The target is a UPF0175 family protein from Cytophagales, or possibly one domain of it: MTITIPDELIEQAHLAPNELRTDLAAYLYEHRRLTLGQARRLAGMDLLTFQHELANRDIVIQFGVDDLEKDMKNLKMI

The starting binder is an antibody Fv: VH: QVQLVQSGPEVKKPGTSMKISCKASGFIFSELEIQWVRQARGQRLEWIGWITPDNGNTNYAQKFQERVTITRDMSTSTAYMELSSLRSEDTAVYYCAALGVFDIDLDYWGQGTLVTVSS VL: DIQMTQSPSSLSASVGDRVTITCRASQSVGNDLNWYQQKPGRAPKLLIYAASSLASGVPSRFSGSGSGTDFTLTISSLQPEDFATYYCQQEYSEPSTFGQGTKLEIK

Structure prediction before any mutation:
Amino acid sequence: MTITIPDELIEQAHLAPNELRTDLAAYLYEHRRLTLGQARRLAGMDLLTFQHELANRDIVIQFGVDDLEKDMKNLKMI
Amino acid sequence: QVQLVQSGPEVKKPGTSMKISCKASGFIFSELEIQWVRQARGQRLEWIGWITPDNGNTNYAQKFQERVTITRDMSTSTAYMELSSLRSEDTAVYYCAALGVFDIDLDYWGQGTLVTVSS
Amino acid sequence: DIQMTQSPSSLSASVGDRVTITCRASQSVGNDLNWYQQKPGRAPKLLIYAASSLASGVPSRFSGSGSGTDFTLTISSLQPEDFATYYCQQEYSEPSTFGQGTKLEIK
Repeated sequence: MTITIPDELIEQAHLAPNELRTDLAAYLYEHRRLTLGQARRLAGMDLLTFQHELANRDIVIQFGVDDLEKDMKNLKMI
Repeated sequence: QVQLVQSGPEVKKPGTSMKISCKASGFIFSELEIQWVRQARGQRLEWIGWITPDNGNTNYAQKFQERVTITRDMSTSTAYMELSSLRSEDTAVYYCAALGVFDIDLDYWGQGTLVTVSS
Repeated sequence: DIQMTQSPSSLSASVGDRVTITCRASQSVGNDLNWYQQKPGRAPKLLIYAASSLASGVPSRFSGSGSGTDFTLTISSLQPEDFATYYCQQEYSEPSTFGQGTKLEIK
């Protein structure tokens, strides 16, 4: 399936074309739809560059559902 | 219909270089990532690096960083991997693999190229 | 580098058996884990990606599970064409690394 987005809409949204791919990759990673490796490949980046982009968006690197749950419990404050 | 075809086997002396081609047929070449992996006899698979044909960007495993060059030719839909300063421990079957940038389960492998390094 | 350790290194099984192969990562790889099948003299073939997603054209008797550090490949009812070596691979951290393989032989 292909999605076509008019250039005019991209310009009106103030997005560079590579920003759109990066935003989509970051969104799909954050929502557990892609693995880290799949998402960085969609963004056209190596893993370190993509991790930097995730950090800029305040997206936490996932270690696994169980690992994430442990991290959340460990960060629990009084 | 879709396939990756690699160049034929090579026998090399230590200290020389080898260059393997990987021609992609039936793919949209600009929508791939081409990975290079090797396997010595009886050993595990070892990742060498990748190239993104669309922009020519590469990434190499540190072990190979100083000896490997991965390139591509968009007009022929062909990727190349060159390994220099060959040693006997570089004897292996070398594979190229095409991964889809937009098709996450696209993972096709070439037939492999045996490179033998002996004096 | 993230080390991938498979267990067992080899096993013998009969057609119709349920087979389980495990893969352990030295540190978490999330769900960035693939499984490959390789027959002698042939290139690897992708079976499972993203830990549990079945690749296109792969029979449903293959399944994957796990996340983080511990992963399992299961063949629910072994067929004659399933005798091969199986590898796990992580794509969480570069360099991408493979397990040492599990050779599945006919009993």

The site is largely helical. Target R40 and R41 offer positive charge, the T35 to G37 stretch offers hydrogen-bonding groups, and L34, L36, L42, I61 and F63 supply nonpolar surface. Residues are numbered sequentially along each chain, not by an antibody scheme. All structures and outcomes here are computed predictions, and real binding may differ. Each variant is built on the best design so far, called the parent, and compared with it.

Light-chain D32L replaces a CDR-L1 aspartate that hydrogen-bonds to target T35 and to the backbone of L36 and G37. The mutation is predicted to impair binding severely. No reliable pose emerges, but leucine, though similar in size, has no side-chain acceptor and probably leaves these polar groups without a partner.

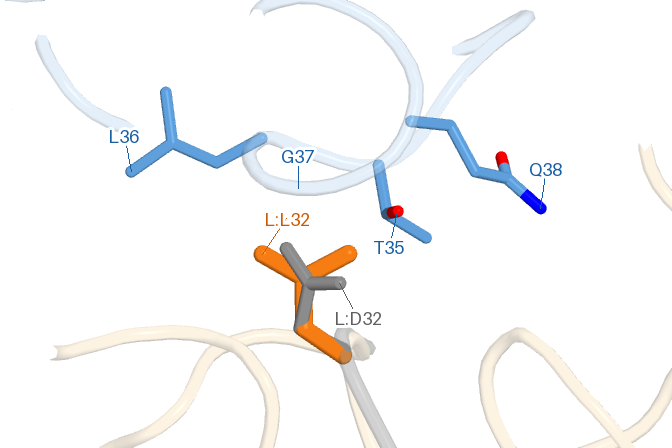
Light-chain D32L is laid onto the parent's pose, with the old side chain gray, the new one orange, and target T35, L36, G37 and Q38 blue. The close-ups each come from a single predicted structure, whose polar contacts are dashed; only those that persist from model to model count as bonds in the text.

Heavy-chain F102Y adds a hydroxyl to a CDR-H3 ring that rests on target L42. The change is computed to be unfavorable. Its contacts are uncertain; the hydroxyl may be costly to accommodate beside a nonpolar side chain.

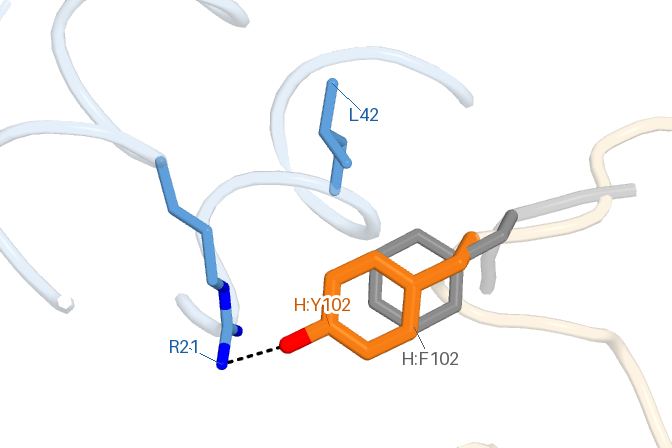
Heavy-chain F102Y is shown with target R21 and L42.

Light-chain D32F puts an aromatic ring in place of the aspartate that bonds to target T35, L36 and G37. Predicted binding is greatly impaired, and the variant cannot be placed with confidence. As with leucine, nonpolar surface appears to be a poor exchange for hydrogen bonds.

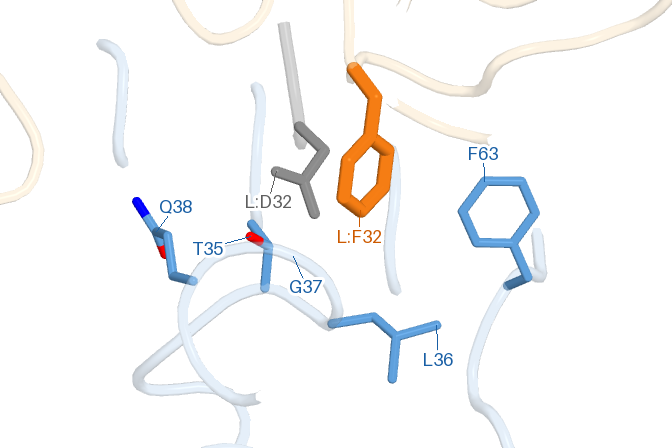
Light-chain D32F is shown with target T35 to Q38 and F63.

In light-chain S28D+G30K, the original serine touches target F63 and hydrogen-bonds to D67, while the glycine grazes target F63 and G64. The pair is predicted to impair binding and gives no dependable structure. An aspartate near target D67 could be repelled, or lysine could strain the loop, but the two effects cannot be separated.

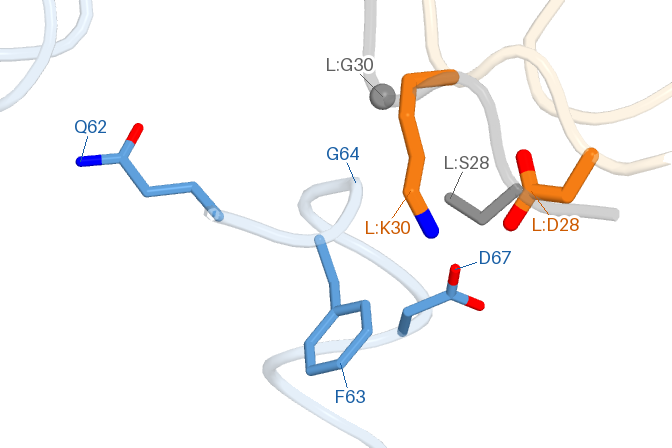
Light-chain S28D+G30K appears beside target Q62, F63, G64 and D67.

Heavy-chain Q35T+L99E+F102V alters a glutamine at the fringe of target R40 and R41, a leucine lying against R41, and the ring on target L42. Together the mutations are computed to be unfavorable. The geometry is unresolved, though lost nonpolar packing may outweigh any attraction between the new glutamate and the arginines.

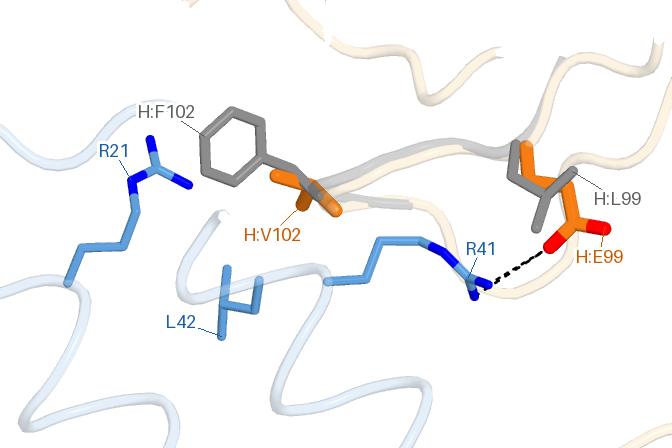
Heavy-chain L99E and F102V are drawn with target R21, R41 and L42.

Light-chain Y92F removes the hydroxyl from a CDR-L3 tyrosine that sits against target L36 and I61. This is predicted to improve binding, and the variant becomes the parent. The phenylalanine keeps both contacts and also reaches target F63. A wholly nonpolar ring probably settles more easily into this hydrophobic cluster, since it has no hydroxyl to strip of water.

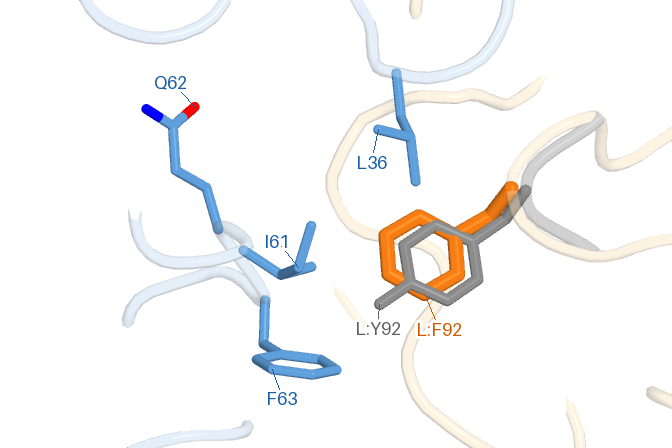
Light-chain Y92F is shown with target L36, I61, Q62 and F63.

Heavy-chain E33F+L99Y is combined with light-chain D32S. The glutamate forms salt bridges with target R40 and R41, the leucine contacts R41, and the aspartate bonds to target T35 through G37. The computed effect is strongly unfavorable, with no trustworthy pose. Disturbing two polar anchors at once is a plausible cause, although no single mutation can be blamed.

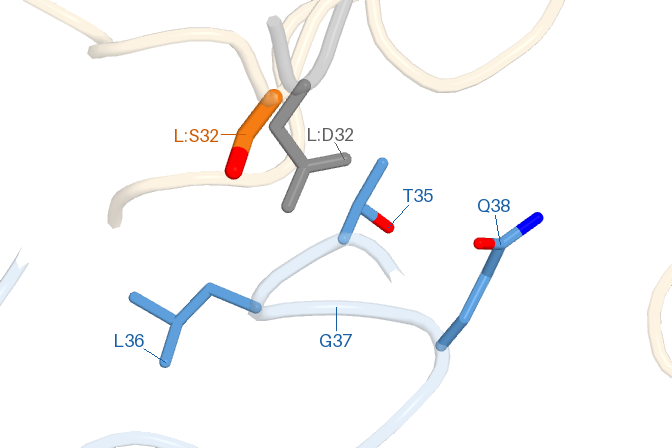
Light-chain D32S appears with target T35, L36, G37 and Q38.

Heavy-chain F102L trades the ring on target L42 for a smaller, branched side chain. The mutation is predicted to impair binding. Leucine only brushes target R21 and L42; in addition, heavy-chain D54 loses its salt bridge to target R21, and heavy-chain V101 its contact with target R41. Hydrophobicity alone seems insufficient, and the ring's reach may help seat neighboring residues.

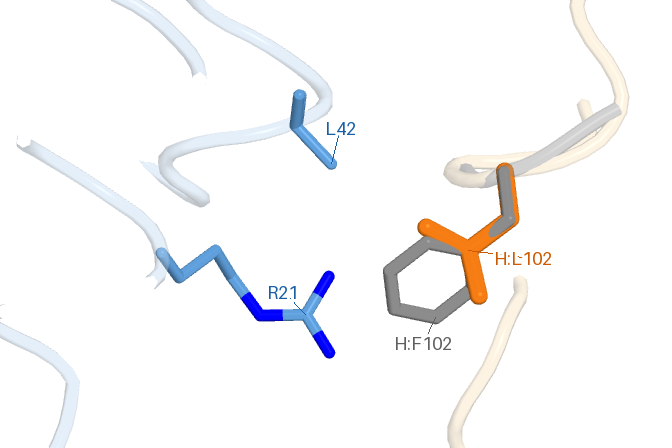
Heavy-chain F102L is drawn beside target R21 and L42.

Heavy-chain D54R+G100L reverses the charge paired with target R21 and enlarges a glycine that scarcely meets target R41. Binding is predicted to be sharply impaired. The new contacts cannot be assigned, but repulsion between arginines and crowding within CDR-H3 are both reasonable suspects.

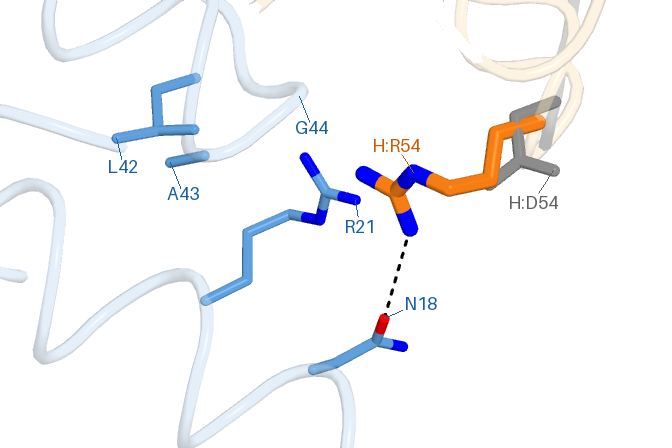
Heavy-chain D54R is shown with target N18, R21 and L42 to G44.

Heavy-chain F102N accompanies light-chain Y49E, changing the ring on target L42 and a framework tyrosine in slight contact with target Q38. This variant is computed to be highly unfavorable, and its placement is uncertain. Asparagine is presumably a poor partner for leucine, though the added charge may also contribute.

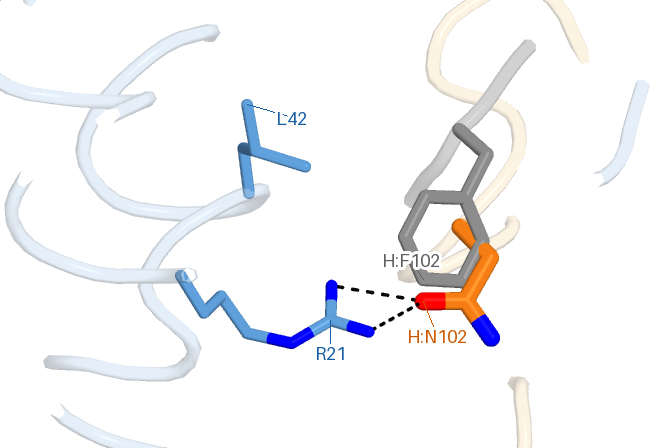
Heavy-chain F102N appears with target R21 and L42.

Heavy-chain E33W and light-chain F92I replace the glutamate bridging target R40 and R41 and the ring against target L36, I61 and F63. The combination is predicted to impair binding greatly. No clear arrangement is found. Tryptophan cannot form the salt bridges and isoleucine may not span the hydrophobic cluster, so either could be responsible.

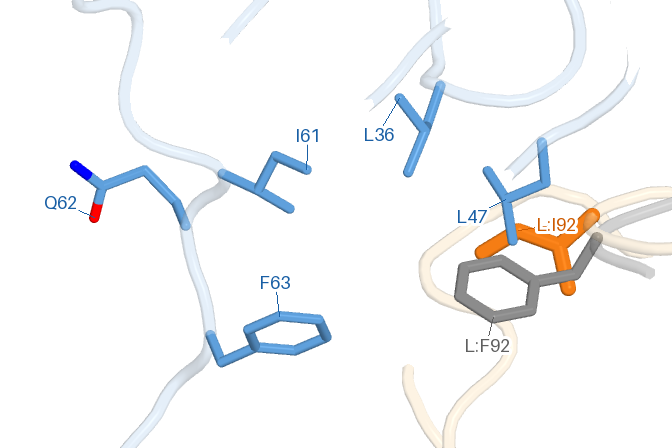
Light-chain F92I is drawn with target L36, L47 and I61 to F63.

Heavy-chain I104L moves the branch point of a side chain that contacts target L34 and Q38. Predicted binding is essentially unchanged, and the parent is retained. Leucine touches the same residues, suggesting that either shape fits. Elsewhere, light-chain E94 is no longer close to the like charge of target D46, without evident net benefit.

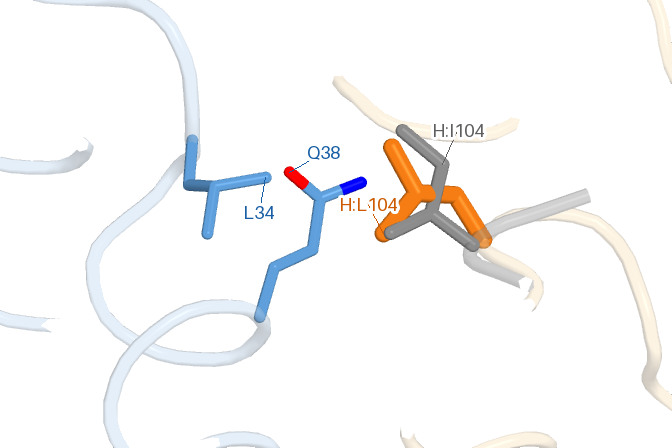
Heavy-chain I104L is shown beside target L34 and Q38.

Heavy-chain N59F substitutes a ring for a CDR-H2 asparagine lying against target D46. The computed result is very unfavorable. With no reliable pose to examine, the contacts do not explain the size of the loss.

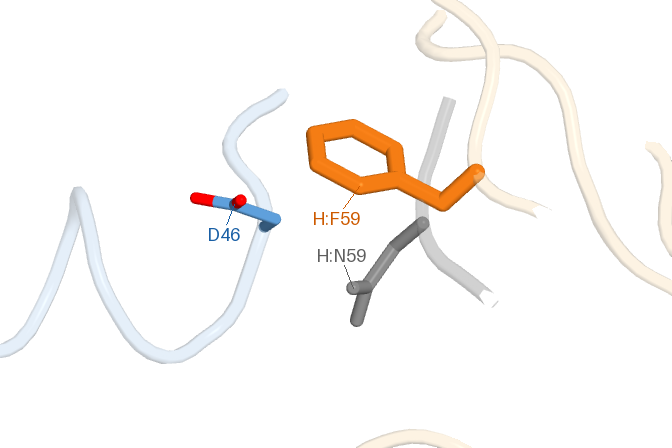
Heavy-chain N59F appears with target D46.

Heavy-chain T52Q+L99I is joined by light-chain Y49F. The threonine has no consistent target contact, the leucine leans on target R41, and the tyrosine skims target Q38. The set is predicted to improve binding, and all three mutations pass into the new parent. Heavy-chain Q52 hydrogen-bonds to the backbone of target R41 and lies against G44, while the other two positions keep their contacts. Heavy-chain N57 gains a hydrogen bond to the target G44 backbone, and heavy-chain V101 loses its packing with target L42. Glutamine's longer reach is an attractive explanation, but no variant isolates it.

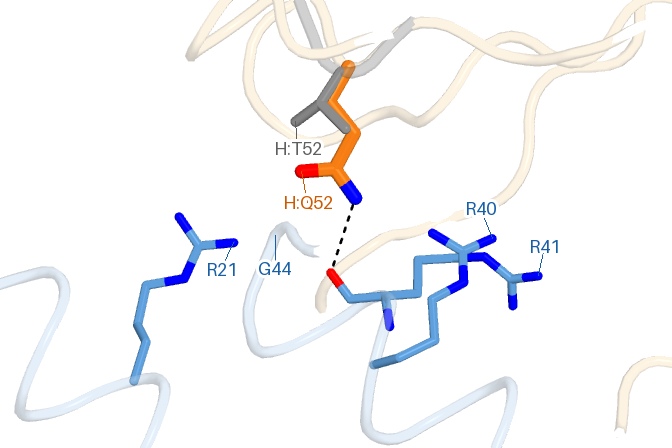
Heavy-chain T52Q is shown with target R21, R40, R41 and G44.

Heavy-chain N59F+I104L revisits the asparagine on target D46 and the isoleucine on target L34 and Q38. On this parent the pair is computed to be favorable, and both mutations are carried forward. Each new side chain keeps its predecessor's partners, and heavy-chain F102 loses a contact with target R21, so the contacts offer no clear reason for the gain. Singly, on the previous parent, the first mutation is strongly unfavorable and the second neutral. The difference may arise from their pairing or from the intervening mutations, one of which also lies in CDR-H2.

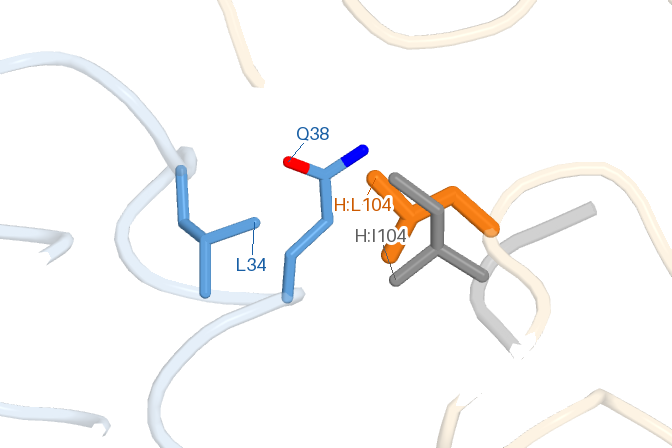
Heavy-chain I104L is drawn with target L34 and Q38.

Heavy-chain E33L changes only the glutamate that pairs with target R40 and R41. It is predicted to impair binding severely. Leucine still touches target R41, but both salt bridges vanish, as does the packing of heavy-chain W50 on target R40, heavy-chain V101 on target R41 and light-chain F92 on target I61. Target R40 instead hydrogen-bonds to the backbone of light-chain E91 and F92. The carboxylate thus appears both to balance the arginines and to hold them where other residues can pack against them.

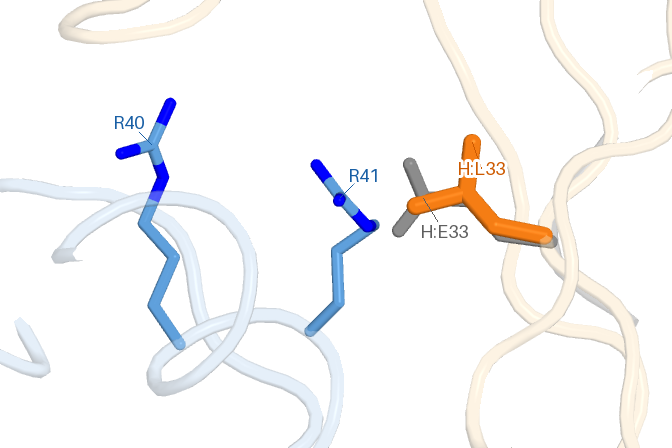
Heavy-chain E33L appears beside target R40 and R41.

Light-chain A50G removes a methyl group in marginal contact with target T35 and Q38. The mutation is computed to be neutral and is not kept. Glycine stays just as peripheral, so the methyl probably contributes little.

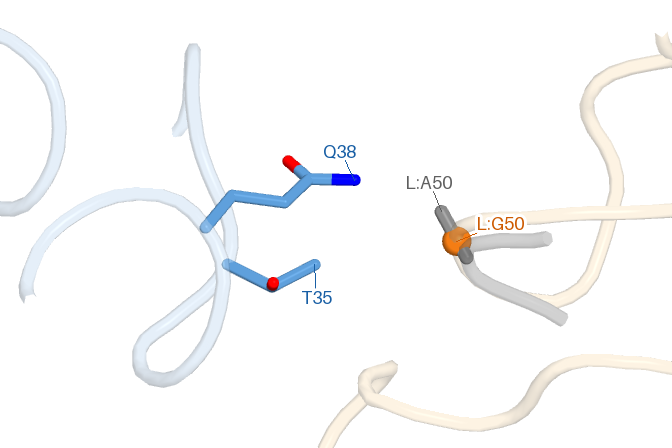
Light-chain A50G is shown with target T35 and Q38.

Heavy-chain E33F with light-chain F92Y replaces the acidic partner of target R40 and R41 and restores the hydroxyl on the ring facing target L36, I61 and F63. The variant is computed to be strongly unfavorable. The new phenylalanine touches target R41 without salt bridges; the tyrosine keeps only L36 of that cluster and makes a backbone hydrogen bond to target R40. Heavy-chain W50, Q52 and V101 lose packing on target R40, G44 and R41, respectively. Earlier single mutations at these positions suggest that both changes contribute.

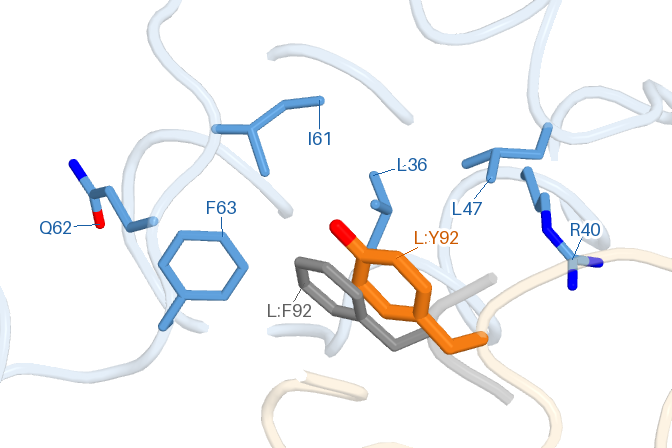
Light-chain F92Y is drawn with target L36, R40, L47 and I61 to F63.

The best design overall carries heavy-chain T52Q+N59F+L99I+I104L and light-chain Y49F+Y92F. It is predicted to bind far better than the starting antibody, and its interface is modelled with confidence.

Its sequence is: VH: QVQLVQSGPEVKKPGTSMKISCKASGFIFSELEIQWVRQARGQRLEWIGWIQPDNGNTFYAQKFQERVTITRDMSTSTAYMELSSLRSEDTAVYYCAAIGVFDLDLDYWGQGTLVTVSS VL: DIQMTQSPSSLSASVGDRVTITCRASQSVGNDLNWYQQKPGRAPKLLIFAASSLASGVPSRFSGSGSGTDFTLTISSLQPEDFATYYCQQEFSEPSTFGQGTKLEIK

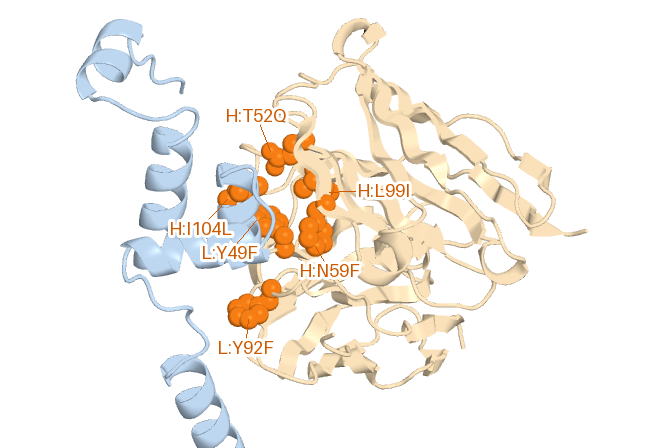
The whole complex shows the target in pale blue and the binder in pale orange, with side chains that differ from the start as orange spheres.

Against this target, the predictions favor well-placed acidic side chains. Heavy-chain E33 pairs with target R40 and R41, light-chain E91 with target R41, and heavy-chain D54 with target R21, while light-chain D32 hydrogen-bonds to target T35 and the adjoining backbone. Single mutations support heavy-chain E33 and light-chain D32 most directly. The favored design also reaches the target backbone at R41 and G44 with the amides of heavy-chain Q52 and N57.

Around these polar contacts, the predictions prefer phenylalanine at light-chain 92, against target L36, I61 and F63, and at heavy-chain 102, against target L42. Leucine or isoleucine serves at heavy-chain 99 and 104, and heavy-chain W50 covers target R40, M45 and D46. Phenylalanine at heavy-chain 59 is favored only in the company of other mutations. The changes to avoid are nonpolar replacements for the acidic anchors, hydroxyls on the rings at light-chain 92 and heavy-chain 102, and a smaller side chain where the latter meets target L42.